Biochemist: What kind of surface does this nanobody cover on its target, a Fis family transcriptional regulator from Chloroflexineae?

The target sequence is: MPVTLAEVQQLAEQLTPAEQAQLIAHLARRLAETTLIEFPPIPGYSTEDVRSLAREALAVKLYAQGSVSAGWAAQTLGISRRAFLDLLGAYRVPEFDDQIDVAAEARHE

The starting nanobody is: QVQLVESGGGSVQAGGSLRLSCAASGRTDSLYAMAWFRQAPGKERENVAVISLGSGSTYYAESVKGRFTISRDNAKNTVYLQMNSLKPEDTAVYYCAAALSFLGIRGRAEYYNYWGQGTQVTVSS

A model of the two together, with the target as the first chain:
Amino acid sequence: MPVTLAEVQQLAEQLTPAEQAQLIAHLARRLAETTLIEFPPIPGYSTEDVRSLAREALAVKLYAQGSVSAGWAAQTLGISRRAFLDLLGAYRVPEFDDQIDVAAEARHE
Amino acid sequence: QVQLVESGGGSVQAGGSLRLSCAASGRTDSLYAMAWFRQAPGKERENVAVISLGSGSTYYAESVKGRFTISRDNAKNTVYLQMNSLKPEDTAVYYCAAALSFLGIRGRAEYYNYWGQGTQVTVSS
């Protein structure tokens, strides 16, 4: 079973104030070495799925623009390099109708 | 690399129930989502339900909410579609599909990498 935030909070409350300060400093150092992104809840989607989608989309974008290797992206996502390359097809699917911006279309015709 | 085999299709009277199964084999460890789609004669293929293999979250087309349940067997690479309160408009070929990308949660067929051959479901009046 994964550890929950509530369980960690209960254990942390049993530490001495000095130990609590040490834990805070340790976590702050680790967060300073981590990129955090806040995003509002999306209706109809679990938070876990949104996080996973965001991680995947970022890794794909960085790979597509040449900032990271396929190996780095795959390792970051916890999948094989082949699986990462195979999933890229989903990111080539058009997301918008060809009736995209009628105002912009009118200005350029 | 991934093979999907559906089973459980058949004919049933309106109001009845059927349970479809989809067994996945091959390199299934990188799959993120599995889904059921259906295609009635003369209609476009549509998503019915999606299950995230990571979180276990489920998503349903509005037309089947409350009647259909997608689930997975943790011990096997098998996904099920329990169909209750069946209606004649549920008559279709049902396809199991699997996606490597989290984009598959959106239930668009274009995001799905692997497809089964389909199983016929017929609901009589």

Structural biologist: Mostly helices, with adjoining loops. The nanobody's CDR2 meets the target's acidic Asp49, while CDR3 covers Glu56 and the hydrophobic Leu53, Leu87 and Tyr91. Numbering is sequential along each chain, without an antibody scheme. All structures and binding effects here are computed, not measured.

Biochemist: Each step mutates the best binder so far, the template. What does Ser52Gly do in CDR2?

Structural biologist: Predicted binding is weaker. The binder's Ser52 hydrogen-bonds to the target's Asp49, and glycine has no hydroxyl to offer. The mutant cannot be placed reliably, so the lost bond is only a likely cause.

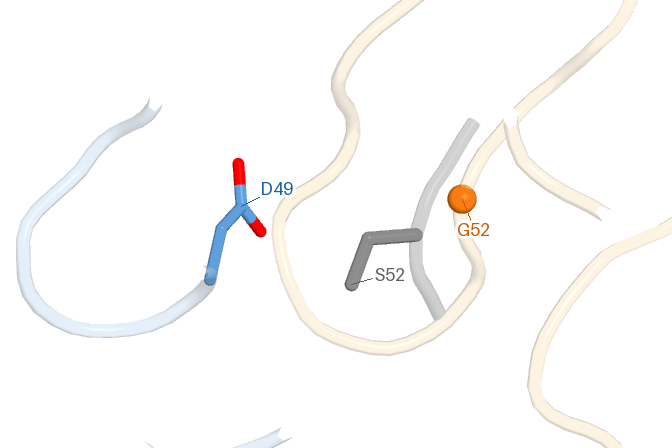
Ser52Gly near target Asp49, with the old side chain gray, the new residue orange and the target blue. These views use one predicted model apiece and draw its polar contacts as dashes; only those that persist from model to model count as bonds in the text.

Biochemist: And Leu100Ile, in CDR3?

Structural biologist: It scores level with the template. Both isomers rest against the target's Asp86 and Leu87, so branching seems to matter little. The template stays.

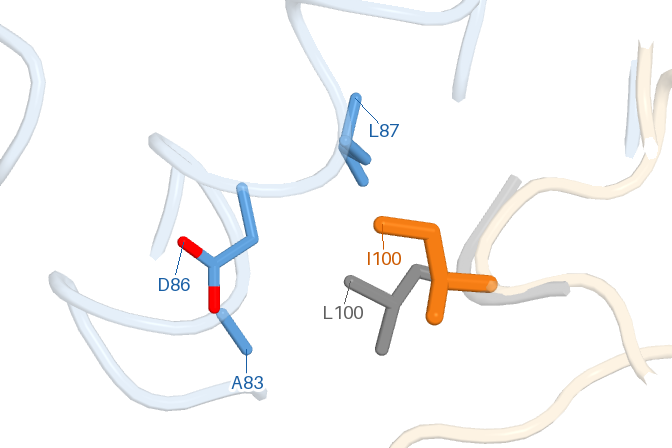
Leu100Ile beside target Ala83, Asp86 and Leu87.

Biochemist: Next door, Ser101Asn?

Structural biologist: That is predicted to impair binding. Serine hydrogen-bonds to the target's Glu56. Asparagine can donate too, but may be too large here; its position remains uncertain.

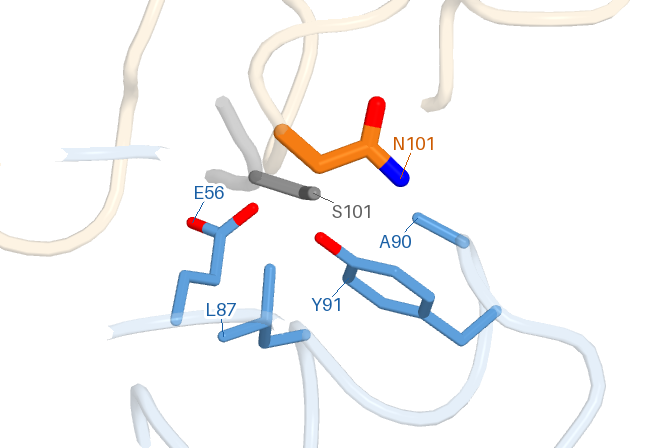
Ser101Asn with target Glu56, Leu87, Ala90 and Tyr91.

Biochemist: How does Leu103Phe fare?

Structural biologist: It is predicted to destabilize the complex. Leucine nestles among the target's Leu53, Ala90 and Tyr91. A rigid ring may not fit there, though no dependable structure emerges to show it.

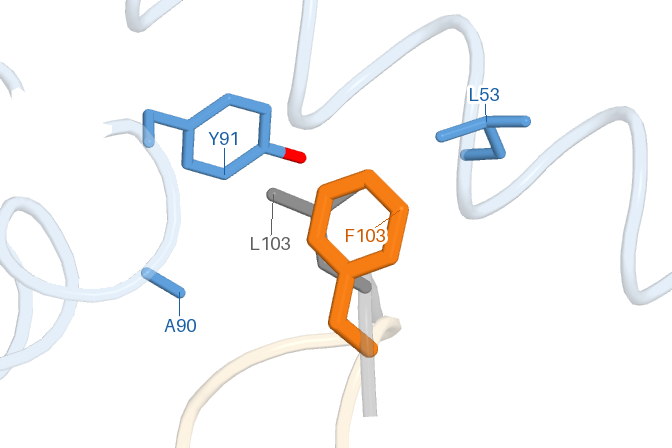
Leu103Phe among target Leu53, Ala90 and Tyr91.

Biochemist: What about Leu100Phe + Tyr114Glu?

Structural biologist: Predicted binding is essentially unchanged, so neither is kept. Phenylalanine covers the target's Asp86 and Leu87 as leucine does, and CDR3 position 114 makes no consistent contact either way. The binder's Arg27 gains a salt bridge to Asp86 but approaches the like-charged Arg82.

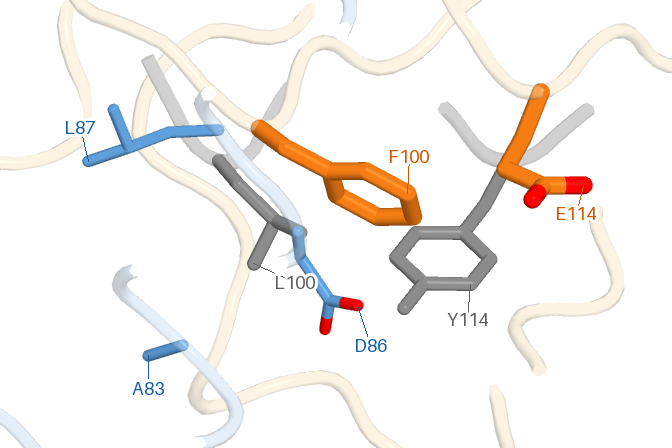
Leu100Phe + Tyr114Glu, with target Ala83, Asp86 and Leu87.

Biochemist: And Ser30Pro + Ser101Asp?

Structural biologist: The pair scores below the template, with no trustworthy binding geometry. Ser30, in CDR1, only grazes the target's Ile79, Ser80 and Ala83. Proline could constrain that loop, while Asp101 would put negative charge where serine bonds to Glu56. Either could be responsible.

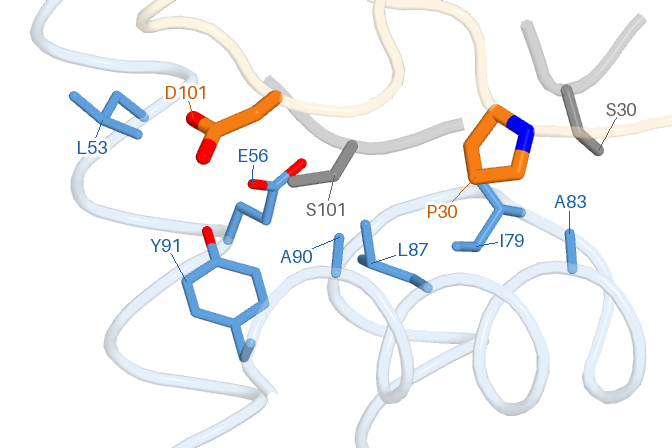
Ser30Pro + Ser101Asp, with target residues including Glu56, Ile79 and Ala83.

Biochemist: What happens with Ser52Lys?

Structural biologist: Predicted binding is weaker, and the docking is uncertain. Lysine could in principle pair with the target's Asp49. Taken with glycine, the result suggests that a short hydroxyl side chain suits this spot better than an opposite charge.

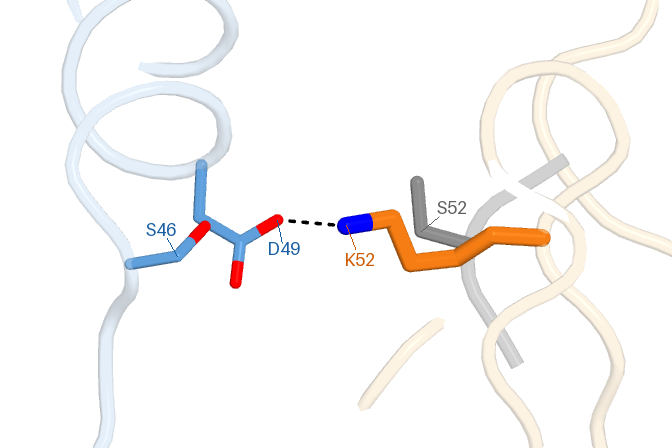
Ser52Lys near target Ser46 and Asp49.

Biochemist: Tyr59Leu + Arg108Leu?

Structural biologist: Together they are predicted to impair binding. Tyr59, in CDR2, lies against the target's Tyr45 and hydrogen-bonds to Asp49; Arg108, in CDR3, bonds to the backbone of Pro94. Leucine's side chain can form neither bond, but the modelled complex is too uncertain to apportion the loss.

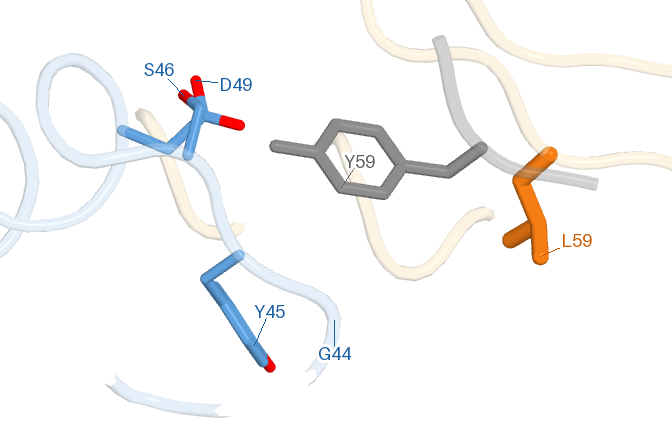
Tyr59Leu beside target Gly44, Tyr45, Ser46 and Asp49.

Biochemist: What does Tyr32Arg do in CDR1?

Structural biologist: Predicted binding is much stronger, and this becomes the template. Tyrosine bonds to the target's Asp49 and touches its Ser52; arginine instead hydrogen-bonds to the backbone of Leu77. Positive charge may suit this acidic neighborhood, though no salt bridge appears. CDR2 gains contacts with Glu48 and Ser46, while CDR3 loses some around target residues 93 to 95. Those shifts also accompany Leu100Ile, however, so the contacts don't fully explain the gain.

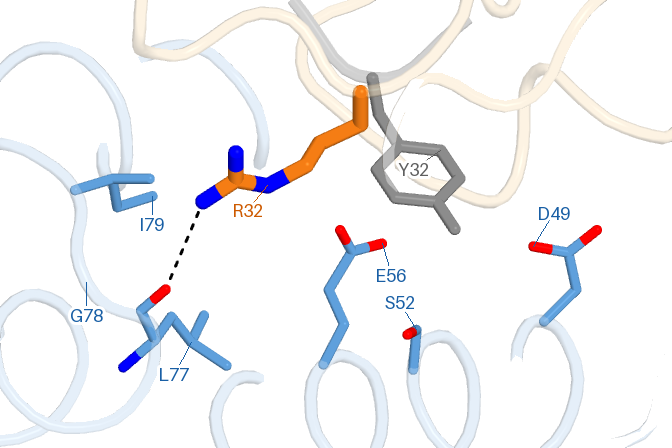
Tyr32Arg with target residues including Asp49, Ser52 and Leu77.

Biochemist: And Ser30Asp on that template?

Structural biologist: It is predicted to stabilize the complex and is carried forward. Where serine hardly reaches the target, aspartate sits against Ile79 and Ala83 and hydrogen-bonds to both the backbone and side chain of Ser80. Its carboxylate is a good acceptor, and plausibly anchors CDR1 to this target loop.

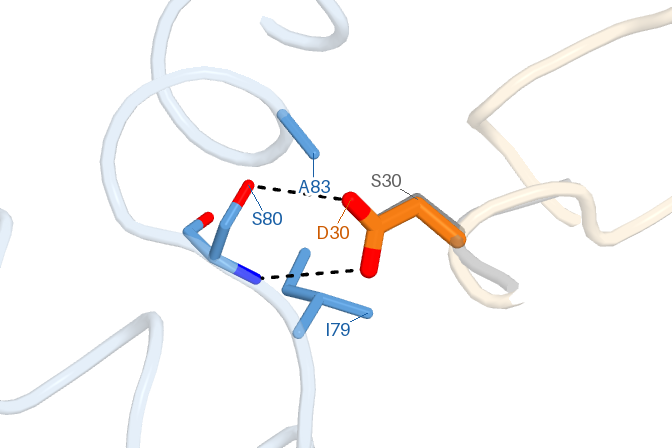
Ser30Asp beside target Ile79, Ser80 and Ala83.

Biochemist: How about Ser55Asp + Tyr59Asp, in CDR2?

Structural biologist: Predicted binding is far weaker. Both original residues hydrogen-bond to the target's Asp49. Asp55 bonds to Ser46 instead but sits close to Asp49's negative charge, while Asp59 makes no lasting contact, giving up the packing against Tyr45. Repulsion and lost packing could both contribute.

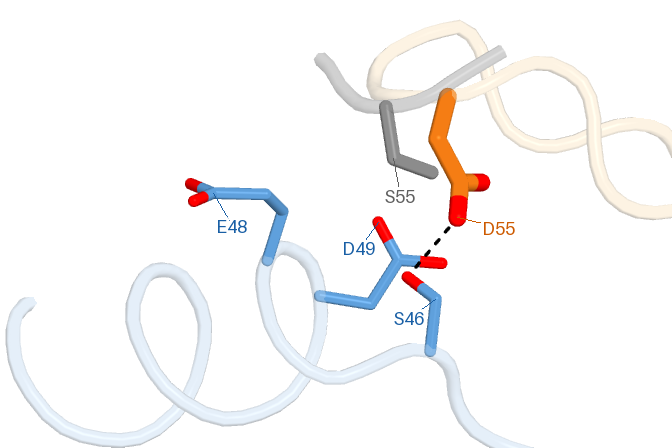
Ser55Asp near target Ser46, Glu48 and Asp49.

Biochemist: Leu100His?

Structural biologist: It makes no appreciable difference to predicted binding. In this template leucine touches the target's Ala83 and Asp86; histidine reaches Leu87 as well. The position seems tolerant, and leucine stays.

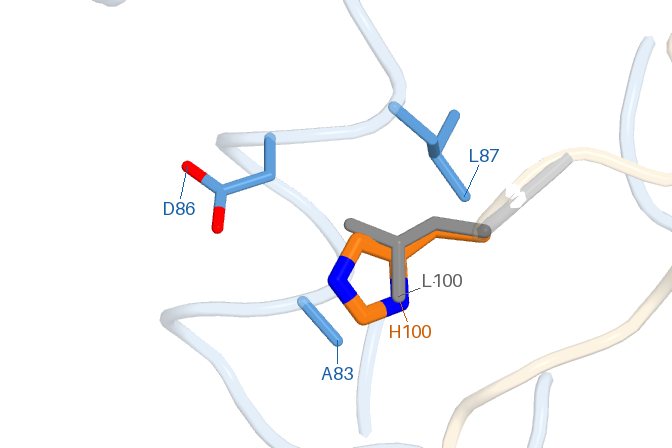
Leu100His beside target Ala83, Asp86 and Leu87.

Biochemist: What about Arg106Phe + Tyr111His, in CDR3?

Structural biologist: They are predicted to improve binding, and both join the template. Arg106, salt-bridged to the target's Glu95 at the start, now only brushes Tyr45. Phenylalanine settles against Tyr45 and Leu53, while histidine keeps tyrosine's contact with Ala90. The added hydrophobic packing is a plausible explanation, but neither mutation appears alone.

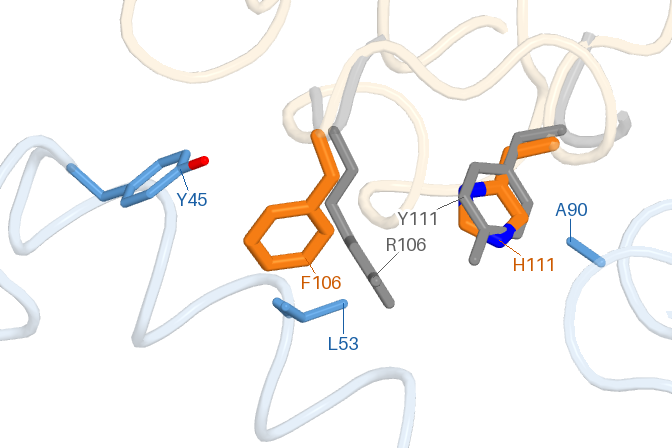
Arg106Phe + Tyr111His with target Tyr45, Leu53 and Ala90.

Biochemist: And Arg32Leu + Ser101Gln?

Structural biologist: That scores far below the template, with no convincing placement. Arg32 now only skims the target's Leu77, Gly78 and Ile79, but leucine removes its charge. Glutamine puts a longer side chain where serine bonds to Glu56. Either change, or both, could matter.

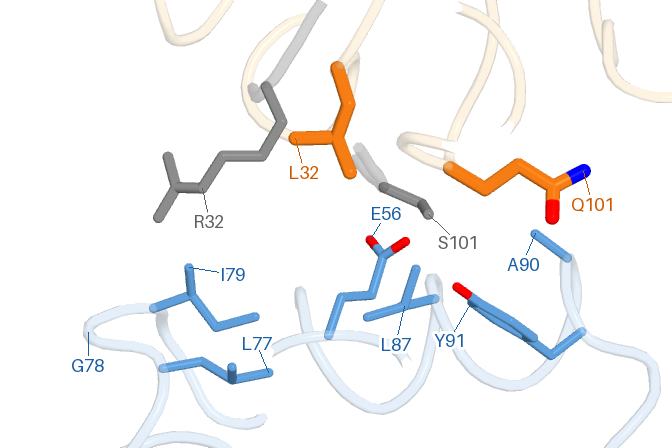
Arg32Leu + Ser101Gln with target residues including Glu56, Leu77 and Ile79.

Biochemist: How does Leu103Gln compare?

Structural biologist: Predicted binding is weaker. Glutamine still touches the target's Leu53 and Tyr91 and adds a hydrogen bond to Ala90's backbone, but the binder's Asp30, Leu100 and His111 lose some packing. With the phenylalanine result, this suggests the site favors both leucine's shape and its nonpolar character.

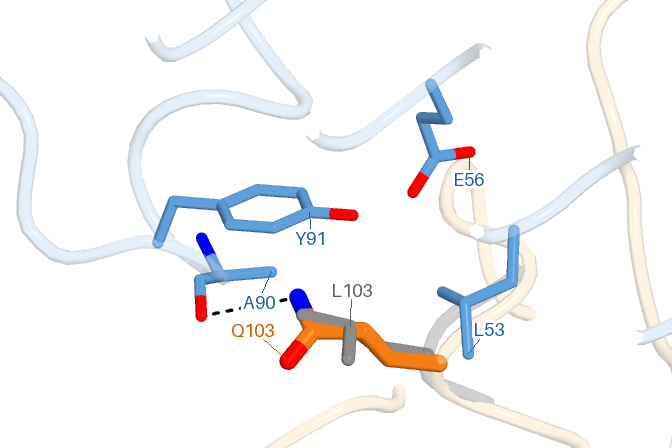
Leu103Gln among target Leu53, Glu56, Ala90 and Tyr91.

Biochemist: And Gly54Ser, in CDR2?

Structural biologist: It scores about the same and is not kept. Glycine is at the fringe of the target's Glu48, and serine makes only glancing contact with that residue and the target's Ser52.

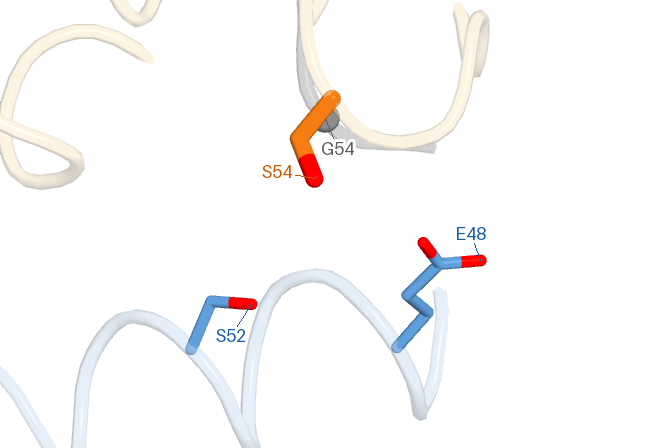
Gly54Ser near target Glu48 and Ser52.

Biochemist: Which design comes out best overall?

Structural biologist: The one carrying Ser30Asp + Tyr32Arg + Arg106Phe + Tyr111His. Its predicted binding is much stronger than the starting nanobody's, and its interface is modelled with confidence.

Its sequence is: QVQLVESGGGSVQAGGSLRLSCAASGRTDDLRAMAWFRQAPGKERENVAVISLGSGSTYYAESVKGRFTISRDNAKNTVYLQMNSLKPEDTAVYYCAAALSFLGIFGRAEHYNYWGQGTQVTVSS

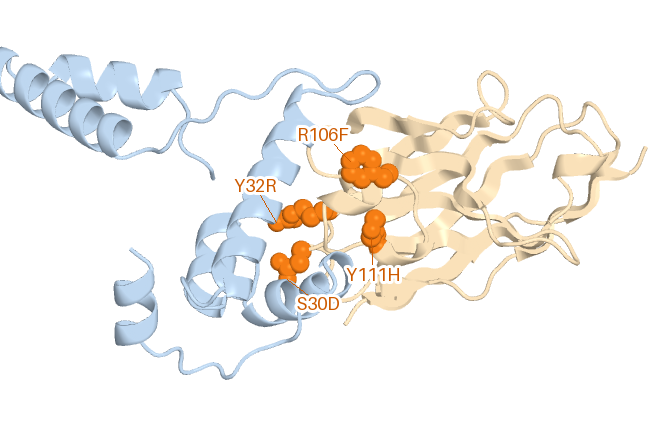
The final complex, with the target pale blue, the binder pale orange and the mutated side chains as orange spheres.

Biochemist: So what does this target want from a binder?

Structural biologist: The predictions favor neutral hydrogen-bond donors facing its acids: the binder's Ser52, Ser55 and Tyr59 at Asp49, and Ser101 at Glu56. They favor hydrophobic CDR3 side chains over the target's Tyr45, Leu53, Ala90 and Tyr91, supplied by Phe102, Leu103, Ile105 and Phe106, the last judged only together with His111. In CDR1, they favor aspartate at position 30 to engage the target's Ser80, and arginine at 32, for less clear reasons.

Binder position 100 tolerates varied side chains, and 54 accepts serine, without predicted gain. The predictions argue against replacing the serines at 52 and 101, putting an aromatic ring or an amide at 103, or introducing acids at 55 and 59 together, next to the target's Asp49.